# Substitutions in a minibinder against a carboxypeptidase regulatory-like domain

The target is a carboxypeptidase regulatory-like domain-containing protein from Alcaligenaceae, possibly represented here by a single domain.

Target sequence: MKKFSLLFAWFFSAALSSTAIQAQETPTALPPPQYHGSIVYVTGGIGSDETAAFRRVRSKYSLSLNFSAHTNDGRAAFVSDVQVVVRDQNDSNTVLNITSDGPFCLIQLPAGSYTLHSTYEGVTQTRKITIQENKNTALDLNWSAKP

Its site is built largely from loops and mixes nonpolar side chains with charged ones, mostly acidic. A 64-residue minibinder meets it chiefly through its third strand and its helix.

Starting binder: MKYEFNIGYNPMIKLWNVNLEVFDEKKPESRRTYPIDFIESLSRKKVEKKVKKHGKRLVKRYEQ

The predicted pose of the binder on its target:
């Protein structure tokens, strides 16, 4: 039973189709970019094909976050669902609040100073970061299990 | 496209060992397996919830 006319597509999809970003270049493995306001980010890293895709494109983003966790005897575990909160330098206004879909986040933050709060399984790490134009800042964040 | 998974726990290495599979029922050769090891501090219920979320995401990727 068809009762709906989807005429609303006429101004949303067309107006925001800034397809000039060369979306056709990347085949399947990179997860779709997402937006928090004007900030574009991508997150994932399930399987070797996604991992390779993240490595290939990370220089296009100003911030690269890599998450890891290890067992007591040093074996690596898959990390996802990291809550990533970026606040301004004064730690008073939230610029970005996202959840990771795997061990990798690539984020296009404007140049400036920020406070990064990353939470995995109830444990928060805080880092002050400085973002420069046309430079990738990379952070490795590890949540090791304790004996 | 559909997904399936099995969840095991390996006490020797203290990790949840998950095999997440994505496939088209009409094409047996389409089956892909994603092994995922979760840290032992997660409950089985949390592991299952995370695996279902990832399975849905991967199915969408292959349907495009």
């Amino acid at each position: 039973m068809k009762k709906f006319s989807l005429l609303f597509a006429w101004f949303f999809s067309a107006a925001l189709s800034s397809t000039a970003i060369q979306a056709q270049e990347t085949p399947t493995a990179l997860p779709p970019p997402q937006y928090h306001g004007s900030i574009v980010y991508v997150t994932g890293g399930i399987g070797s094909d996604e991992t390779a895709a993240f490595r290939r494109v990370r220089s296009k983003y100003s911030l690269s976050l890599n998450f890891s966790a290890h067992t007591n005897d040093g074996r690596a575990a898959f990390v996802s669902d990291v809550q990533v909160v970026v606040r301004d330098q004064n730690d008073s206004n939230t610029v970005l609040n996202i959840t990771s879909d795997g061990p990798f986040c690539l984020i296009q933050l404007p140049a400036g100073s920020y406070t990064l709060h990353s939470t995995y399984e109830g444990v928060t790490q805080t880092r002050k970061i400085t973002i420069q134009e046309n430079k990738n800042t990379a952070l490795d964040l590890n949540w090791s299990a304790k004996p | 496209m559909k997904y399936e998974f099995n969840i095991g726990y390996n006490p020797m290495i203290k990790l949840w060992n998950v095999n997440l599979e994505v496939f088209d029922e009409k094409k047996p050769e389409s089956r892909r397996t994603y092994p995922i090891d979760f840290i032992e501090s997660l409950s089985r219920k949390k592991v299952e919830k995370k695996v279902k979320k990832h399975g849905k995401r991967l199915v969408k990727r292959y349907e495009q």

All structures and binding effects described here are model predictions, and experiments might show something different. Each step alters the working design, meaning the best design so far.

## Step 1: Ile39→Glu

What does a glutamate do on the binder's third strand?

Prediction: Strongly deleterious. Ile39 rests against target Ala77 and Ala145, whereas the variant cannot be placed reliably. A charge is probably costly among these nonpolar neighbours.

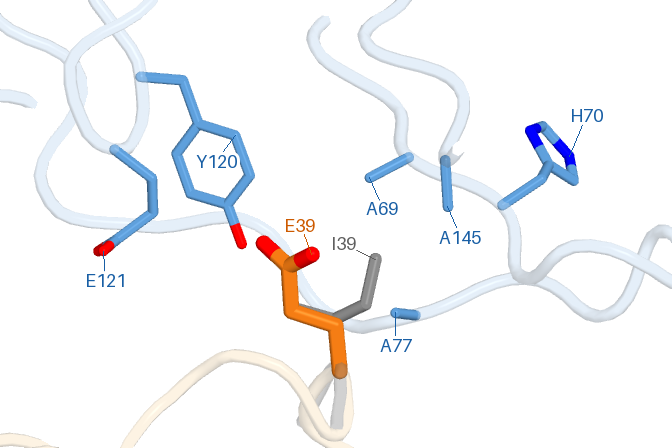
Ile39→Glu laid onto the earlier pose, with the old side chain gray, the new one orange and target residues, including Ala77 and Ala145, blue. Throughout, dashed lines are the polar contacts of just the one model drawn; the text goes by what most predictions agree on, which may be fewer bonds.

## Step 2: Phe38→Met

Can methionine stand in for the neighbouring phenylalanine?

Prediction: The substitution is highly deleterious. Binder Phe38 lies against target Phe78, and with methionine no dependable binding arrangement emerges. A flexible chain may be a poor replacement for a flat, rigid ring.

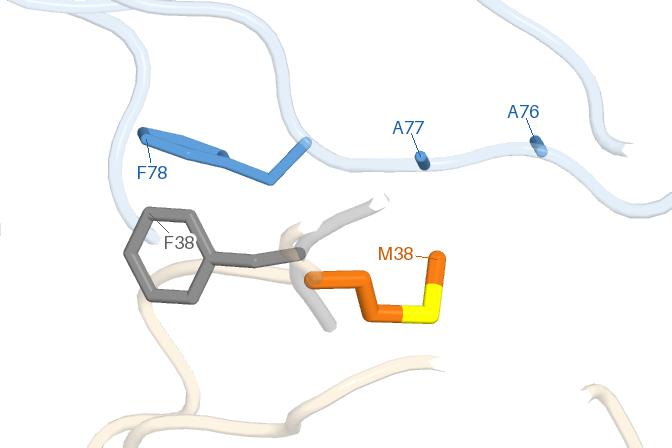
Phe38→Met laid onto the earlier pose, beside target Ala76, Ala77 and Phe78.

## Step 3: His54→Ile

How does isoleucine fare in place of this helix histidine?

Prediction: Beneficial, so Ile54 joins the working design. Both residues contact target Ile46 and Phe78, but a wholly nonpolar side chain presumably suits that hydrophobic pair better. The gain comes despite binder Arg61 losing its hydrogen bond to the backbone of target Ala29.

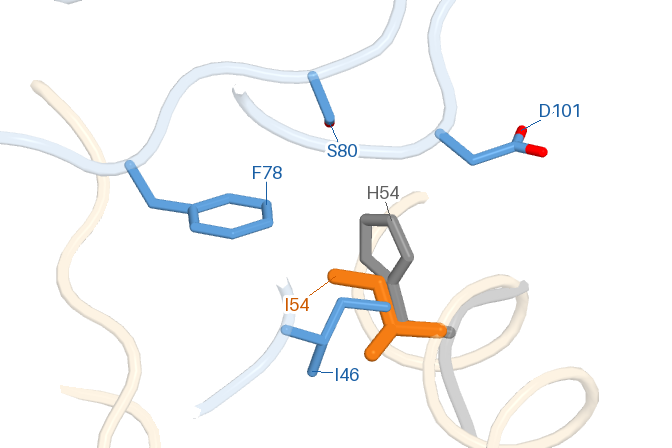
His54→Ile beside target Ile46 and Phe78.

## Step 4: Asp37→Arg

What follows from reversing this charge on the third strand?

Prediction: The reversal is deleterious, and Asp37 stays. Either residue forms a backbone-to-backbone hydrogen bond with target Phe78, so the contacts do not explain the loss.

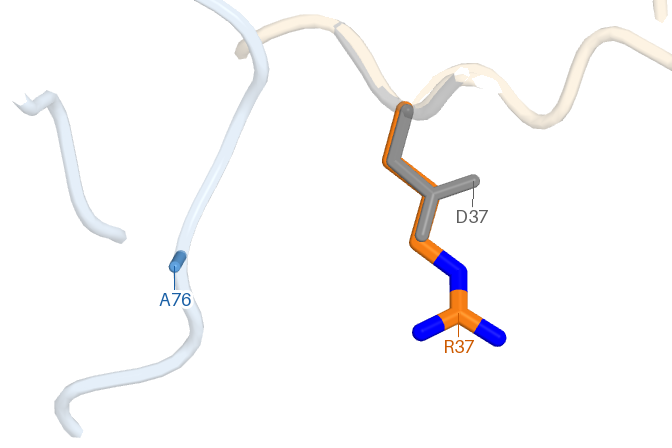
Asp37→Arg near target Ala76.

## Step 5: Ile13→Phe

What happens when this binder loop carries an aromatic ring?

Prediction: The effect is strongly deleterious. Ile13 leans on target Arg75, while the variant has no trustworthy pose from which to read a cause.

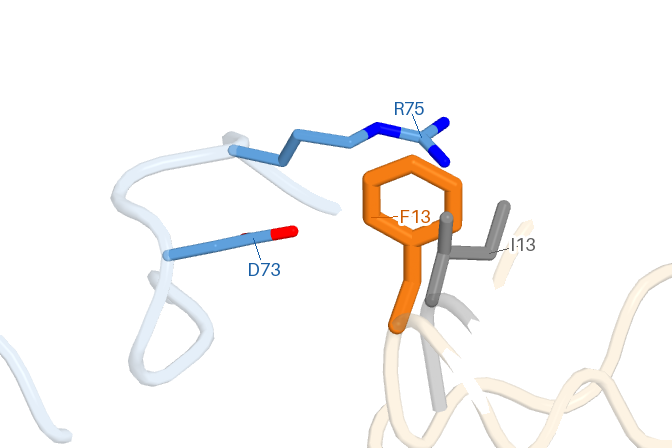
Ile13→Phe with target Asp73 and Arg75.

## Step 6: Arg61→Phe

Can the helix trade an arginine for phenylalanine?

Prediction: The trade is severely deleterious. Binder Arg61 forms a salt bridge with target Glu50, and the variant's placement becomes uncertain. An uncharged ring cannot make that bridge, which may account for the loss.

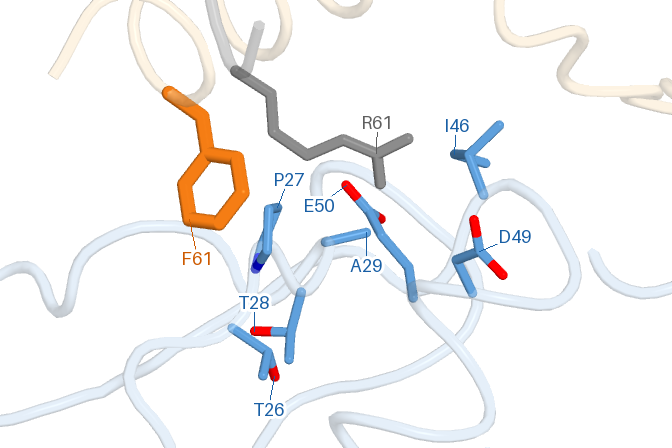
Arg61→Phe near target Ala29, Asp49 and Glu50.

## Step 7: Tyr34→His

How does histidine compare with tyrosine on the third strand?

Prediction: Strongly deleterious. Tyr34 covers target Ile46 and Gly47, but histidine only grazes Gly47, and a salt bridge between binder Arg32 and target Asp49 disappears. The smaller, more polar ring probably cannot span this patch.

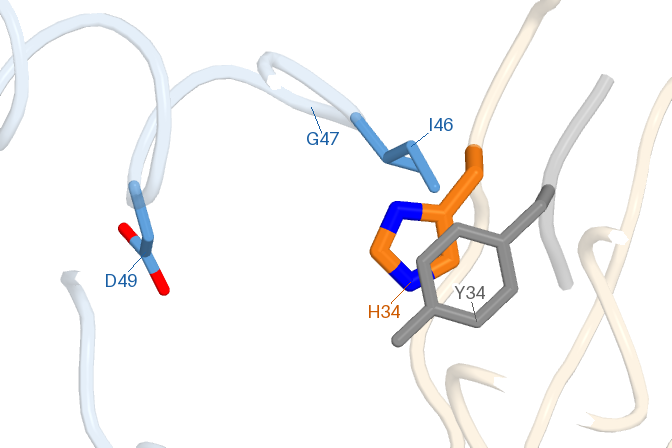
Tyr34→His with target Ile46, Gly47 and Asp49.

## Step 8: Ile13→Leu

Does it matter where this loop side chain branches?

Prediction: The swap is neutral, and Ile13 remains. Leucine keeps the contact with target Arg75, suggesting that either shape serves. Binder Arg61 regains its hydrogen bond to target Ala29 without evident benefit.

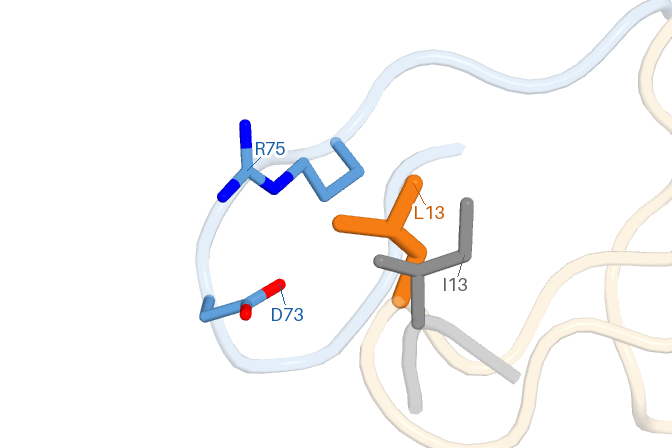
Ile13→Leu beside target Asp73 and Arg75.

## Step 9: Ile39→Leu

What does the same exchange do on the third strand?

Prediction: Here it is beneficial, and Leu39 is carried forward. In the working design, Ile39 only brushes target Ala69, His70, Ala77 and Tyr120. Leucine settles against Ala69, Thr71 and Ala77, and binder Arg61 again bonds to the backbone of target Ala29. Branching farther from the backbone may put the bulk where this pocket can use it.

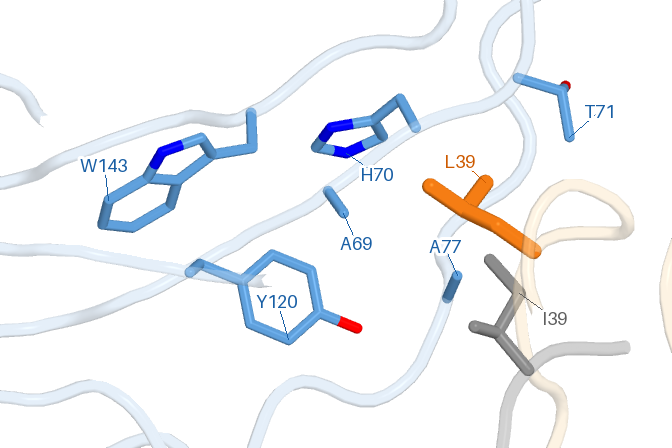
Ile39→Leu among target Ala69, Thr71, Ala77 and Tyr120.

## Step 10: Asp37→Arg

With Leu39 nearby, how does this charge reversal fare?

Prediction: Neutral this time, and it is not kept. The backbone hydrogen bond to target Phe78 again persists, leaving the difference from step 4 unexplained.

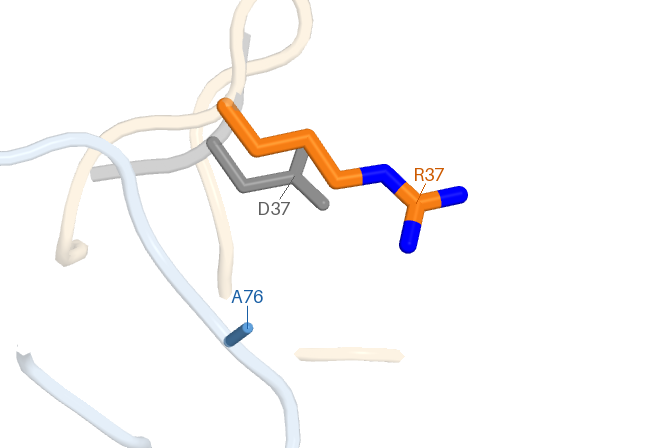
Asp37→Arg beside target Ala76.

## Step 11: Lys46→Arg

Are lysine and arginine interchangeable at this helix position?

Prediction: Arginine is deleterious. Lys46 makes a salt bridge with target Glu121, whereas arginine finds no lasting partner on the target. Since the charge is unchanged, side-chain geometry seems to matter.

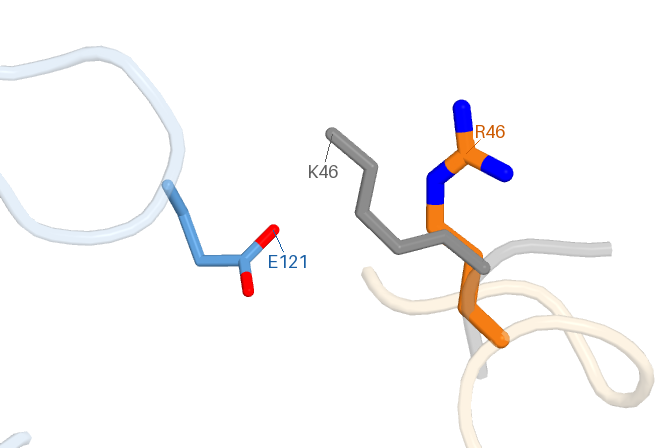
Lys46→Arg with target Glu121.

## Step 12: Leu15→His

What does histidine bring to the second strand?

Prediction: It is highly deleterious. Leu15 sits against target Thr71, while histidine merely skims target Arg75. Binder Ile13 loses its contact with Arg75, and binder Leu39 its contact with Thr71. New contacts, from binder Glu40 to target Asn72 and binder Lys46 to target Glu121, apparently cannot make up for the disturbed nonpolar cluster.

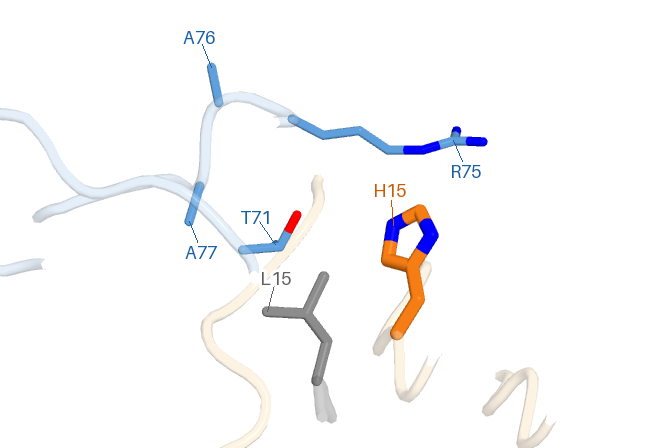
Leu15→His near target Thr71, Arg75 and Ala77.

## Step 13: Leu42→Glu

How does glutamate do in the loop before the helix?

Prediction: Deleterious. Leu42 touches target Glu121. Glutamate keeps that contact and adds a hydrogen bond to target Tyr120, but it brings two negative charges together, and their repulsion probably outweighs the bond. Elsewhere, binder Lys50 gains packing against target Asp81, while binder Leu39 parts from target Thr71.

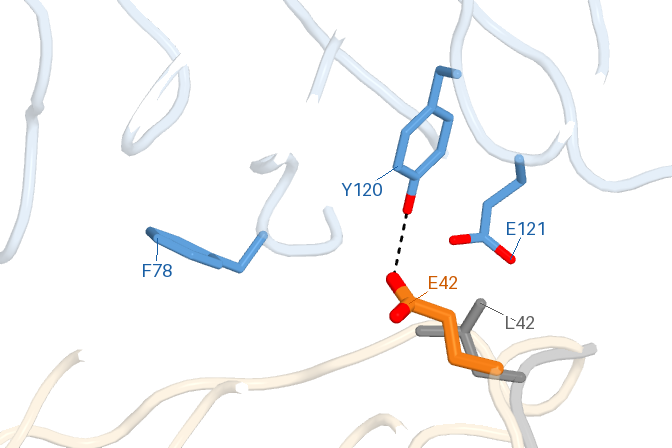
Leu42→Glu with target Phe78, Tyr120 and Glu121.

## Step 14: Asn17→Gln, Asp37→Arg and Lys49→Glu

What happens when the second strand, third strand and helix change together?

Prediction: The combination is beneficial, and all three substitutions enter the working design. Binder positions 17 and 49 have no persistent target contact before or after, and position 37 keeps its backbone bond to target Phe78. Binder Arg57 moves its salt bridge from target Glu50 to Asp101. No single substitution can be credited, although Asp37→Arg alone is neutral on this same design, which suggests that at least one of the others is needed.

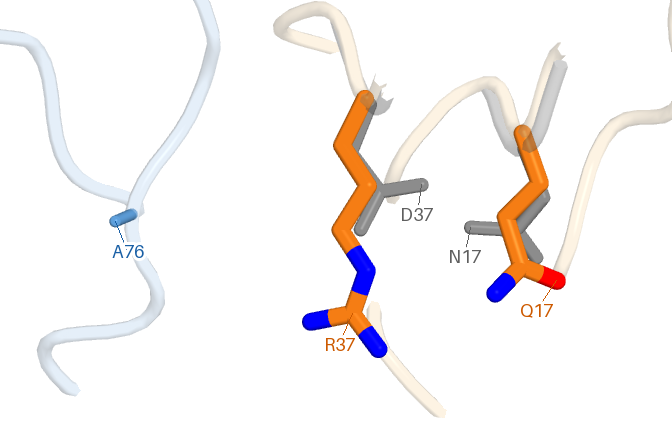
Asp37→Arg and Asn17→Gln, shown with target Ala76.

## Step 15: Leu39→Val

Does valine serve in place of leucine on the third strand?

Prediction: Valine is strongly deleterious. Of leucine's target partners, Ala69, Thr71 and Ala77, it retains only Ala69, and the binder shifts its pose. Being nonpolar appears insufficient without enough reach.

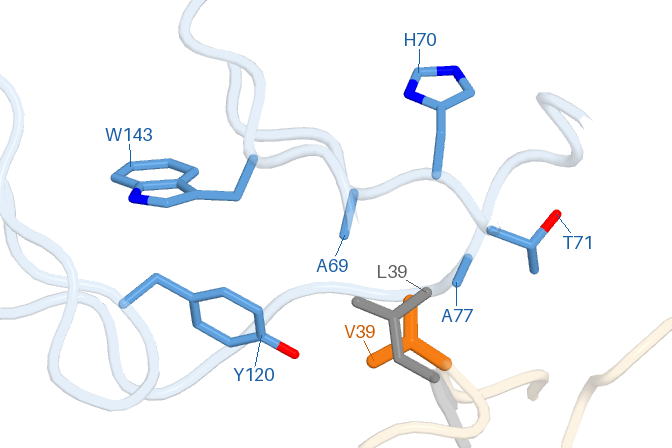
Leu39→Val among target Ala69, Thr71 and Ala77.

## Step 16: Leu39→Ser

What about serine at the same position?

Prediction: Also severely deleterious. Leucine's packing against target Ala69, Thr71 and Ala77 gives way to a complex with no reliable arrangement. Together with glutamate, isoleucine and valine, this points to a pocket that favors both hydrophobicity and leucine's shape.

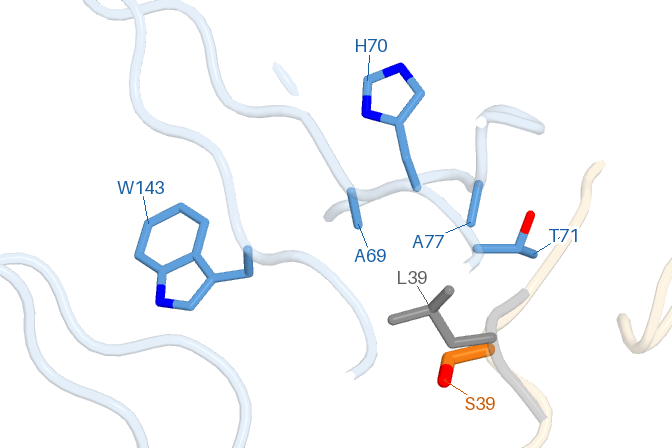
Leu39→Ser laid onto the earlier pose, near target Ala69, Thr71 and Ala77.

## Step 17: Ile13→Phe

How does the present working design respond to phenylalanine in this loop?

Prediction: The substitution is neutral, so Ile13 stays. Both side chains rest on target Arg75. The contrast with step 5 suggests that tolerance for the ring depends on the rest of the binder, though the contacts do not show how.

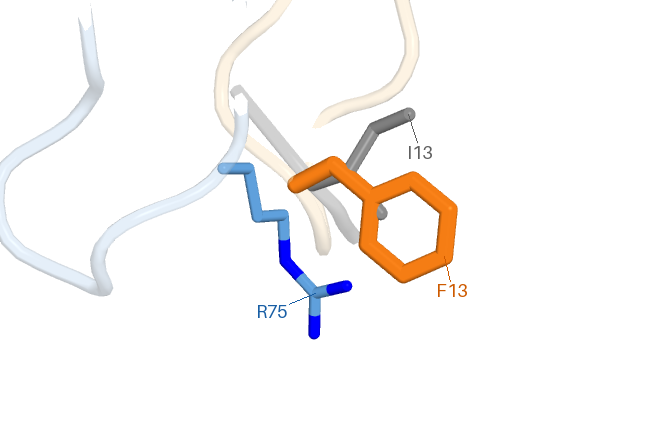
Ile13→Phe beside target Arg75.

## The resulting design

The best design is that of step 14, carrying Asn17→Gln, Asp37→Arg, Ile39→Leu, Lys49→Glu and His54→Ile. Together these substitutions are predicted to be strongly beneficial relative to the start, and the interface is modelled with confidence.

Final binder: MKYEFNIGYNPMIKLWQVNLEVFDEKKPESRRTYPIRFLESLSRKKVEEKVKKIGKRLVKRYEQ

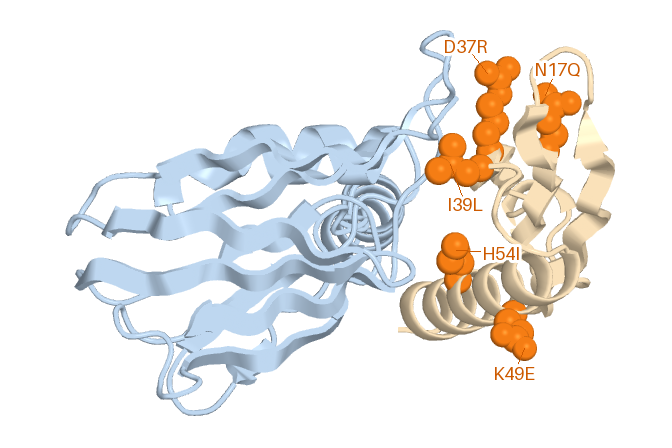
The final complex, with the target pale blue, the binder pale orange and side chains that differ from the start as orange spheres.

## What this target wants from a binder

The predictions favor a strand that pairs with the backbone of target Phe78 through binder position 37, flanked by well-fitted hydrophobic side chains. Large aromatic rings suit binder position 34, over target Ile46 and Gly47, and position 38, against target Phe78. Leucine is the best residue tried at binder positions 39 and 15, both of which meet target Thr71. On the helix, nonpolar Ile54 is preferred to histidine against target Ile46 and Phe78.

Around this core, the predictions favor positive side chains facing the target's acids, notably binder Lys46 with target Glu121 and binder Arg61 with target Glu50. Binder Arg32, Lys50, Lys53 and Arg57 also form modelled salt bridges, though no step tests them directly.

The predictions disfavor small or polar residues at binder position 39, histidine at 15 or 34, methionine at 38, glutamate at 42, arginine at 46 and phenylalanine at 61. At positions 13 and 37, the same substitution fares differently in different designs, so it is best judged in the sequence that will carry it.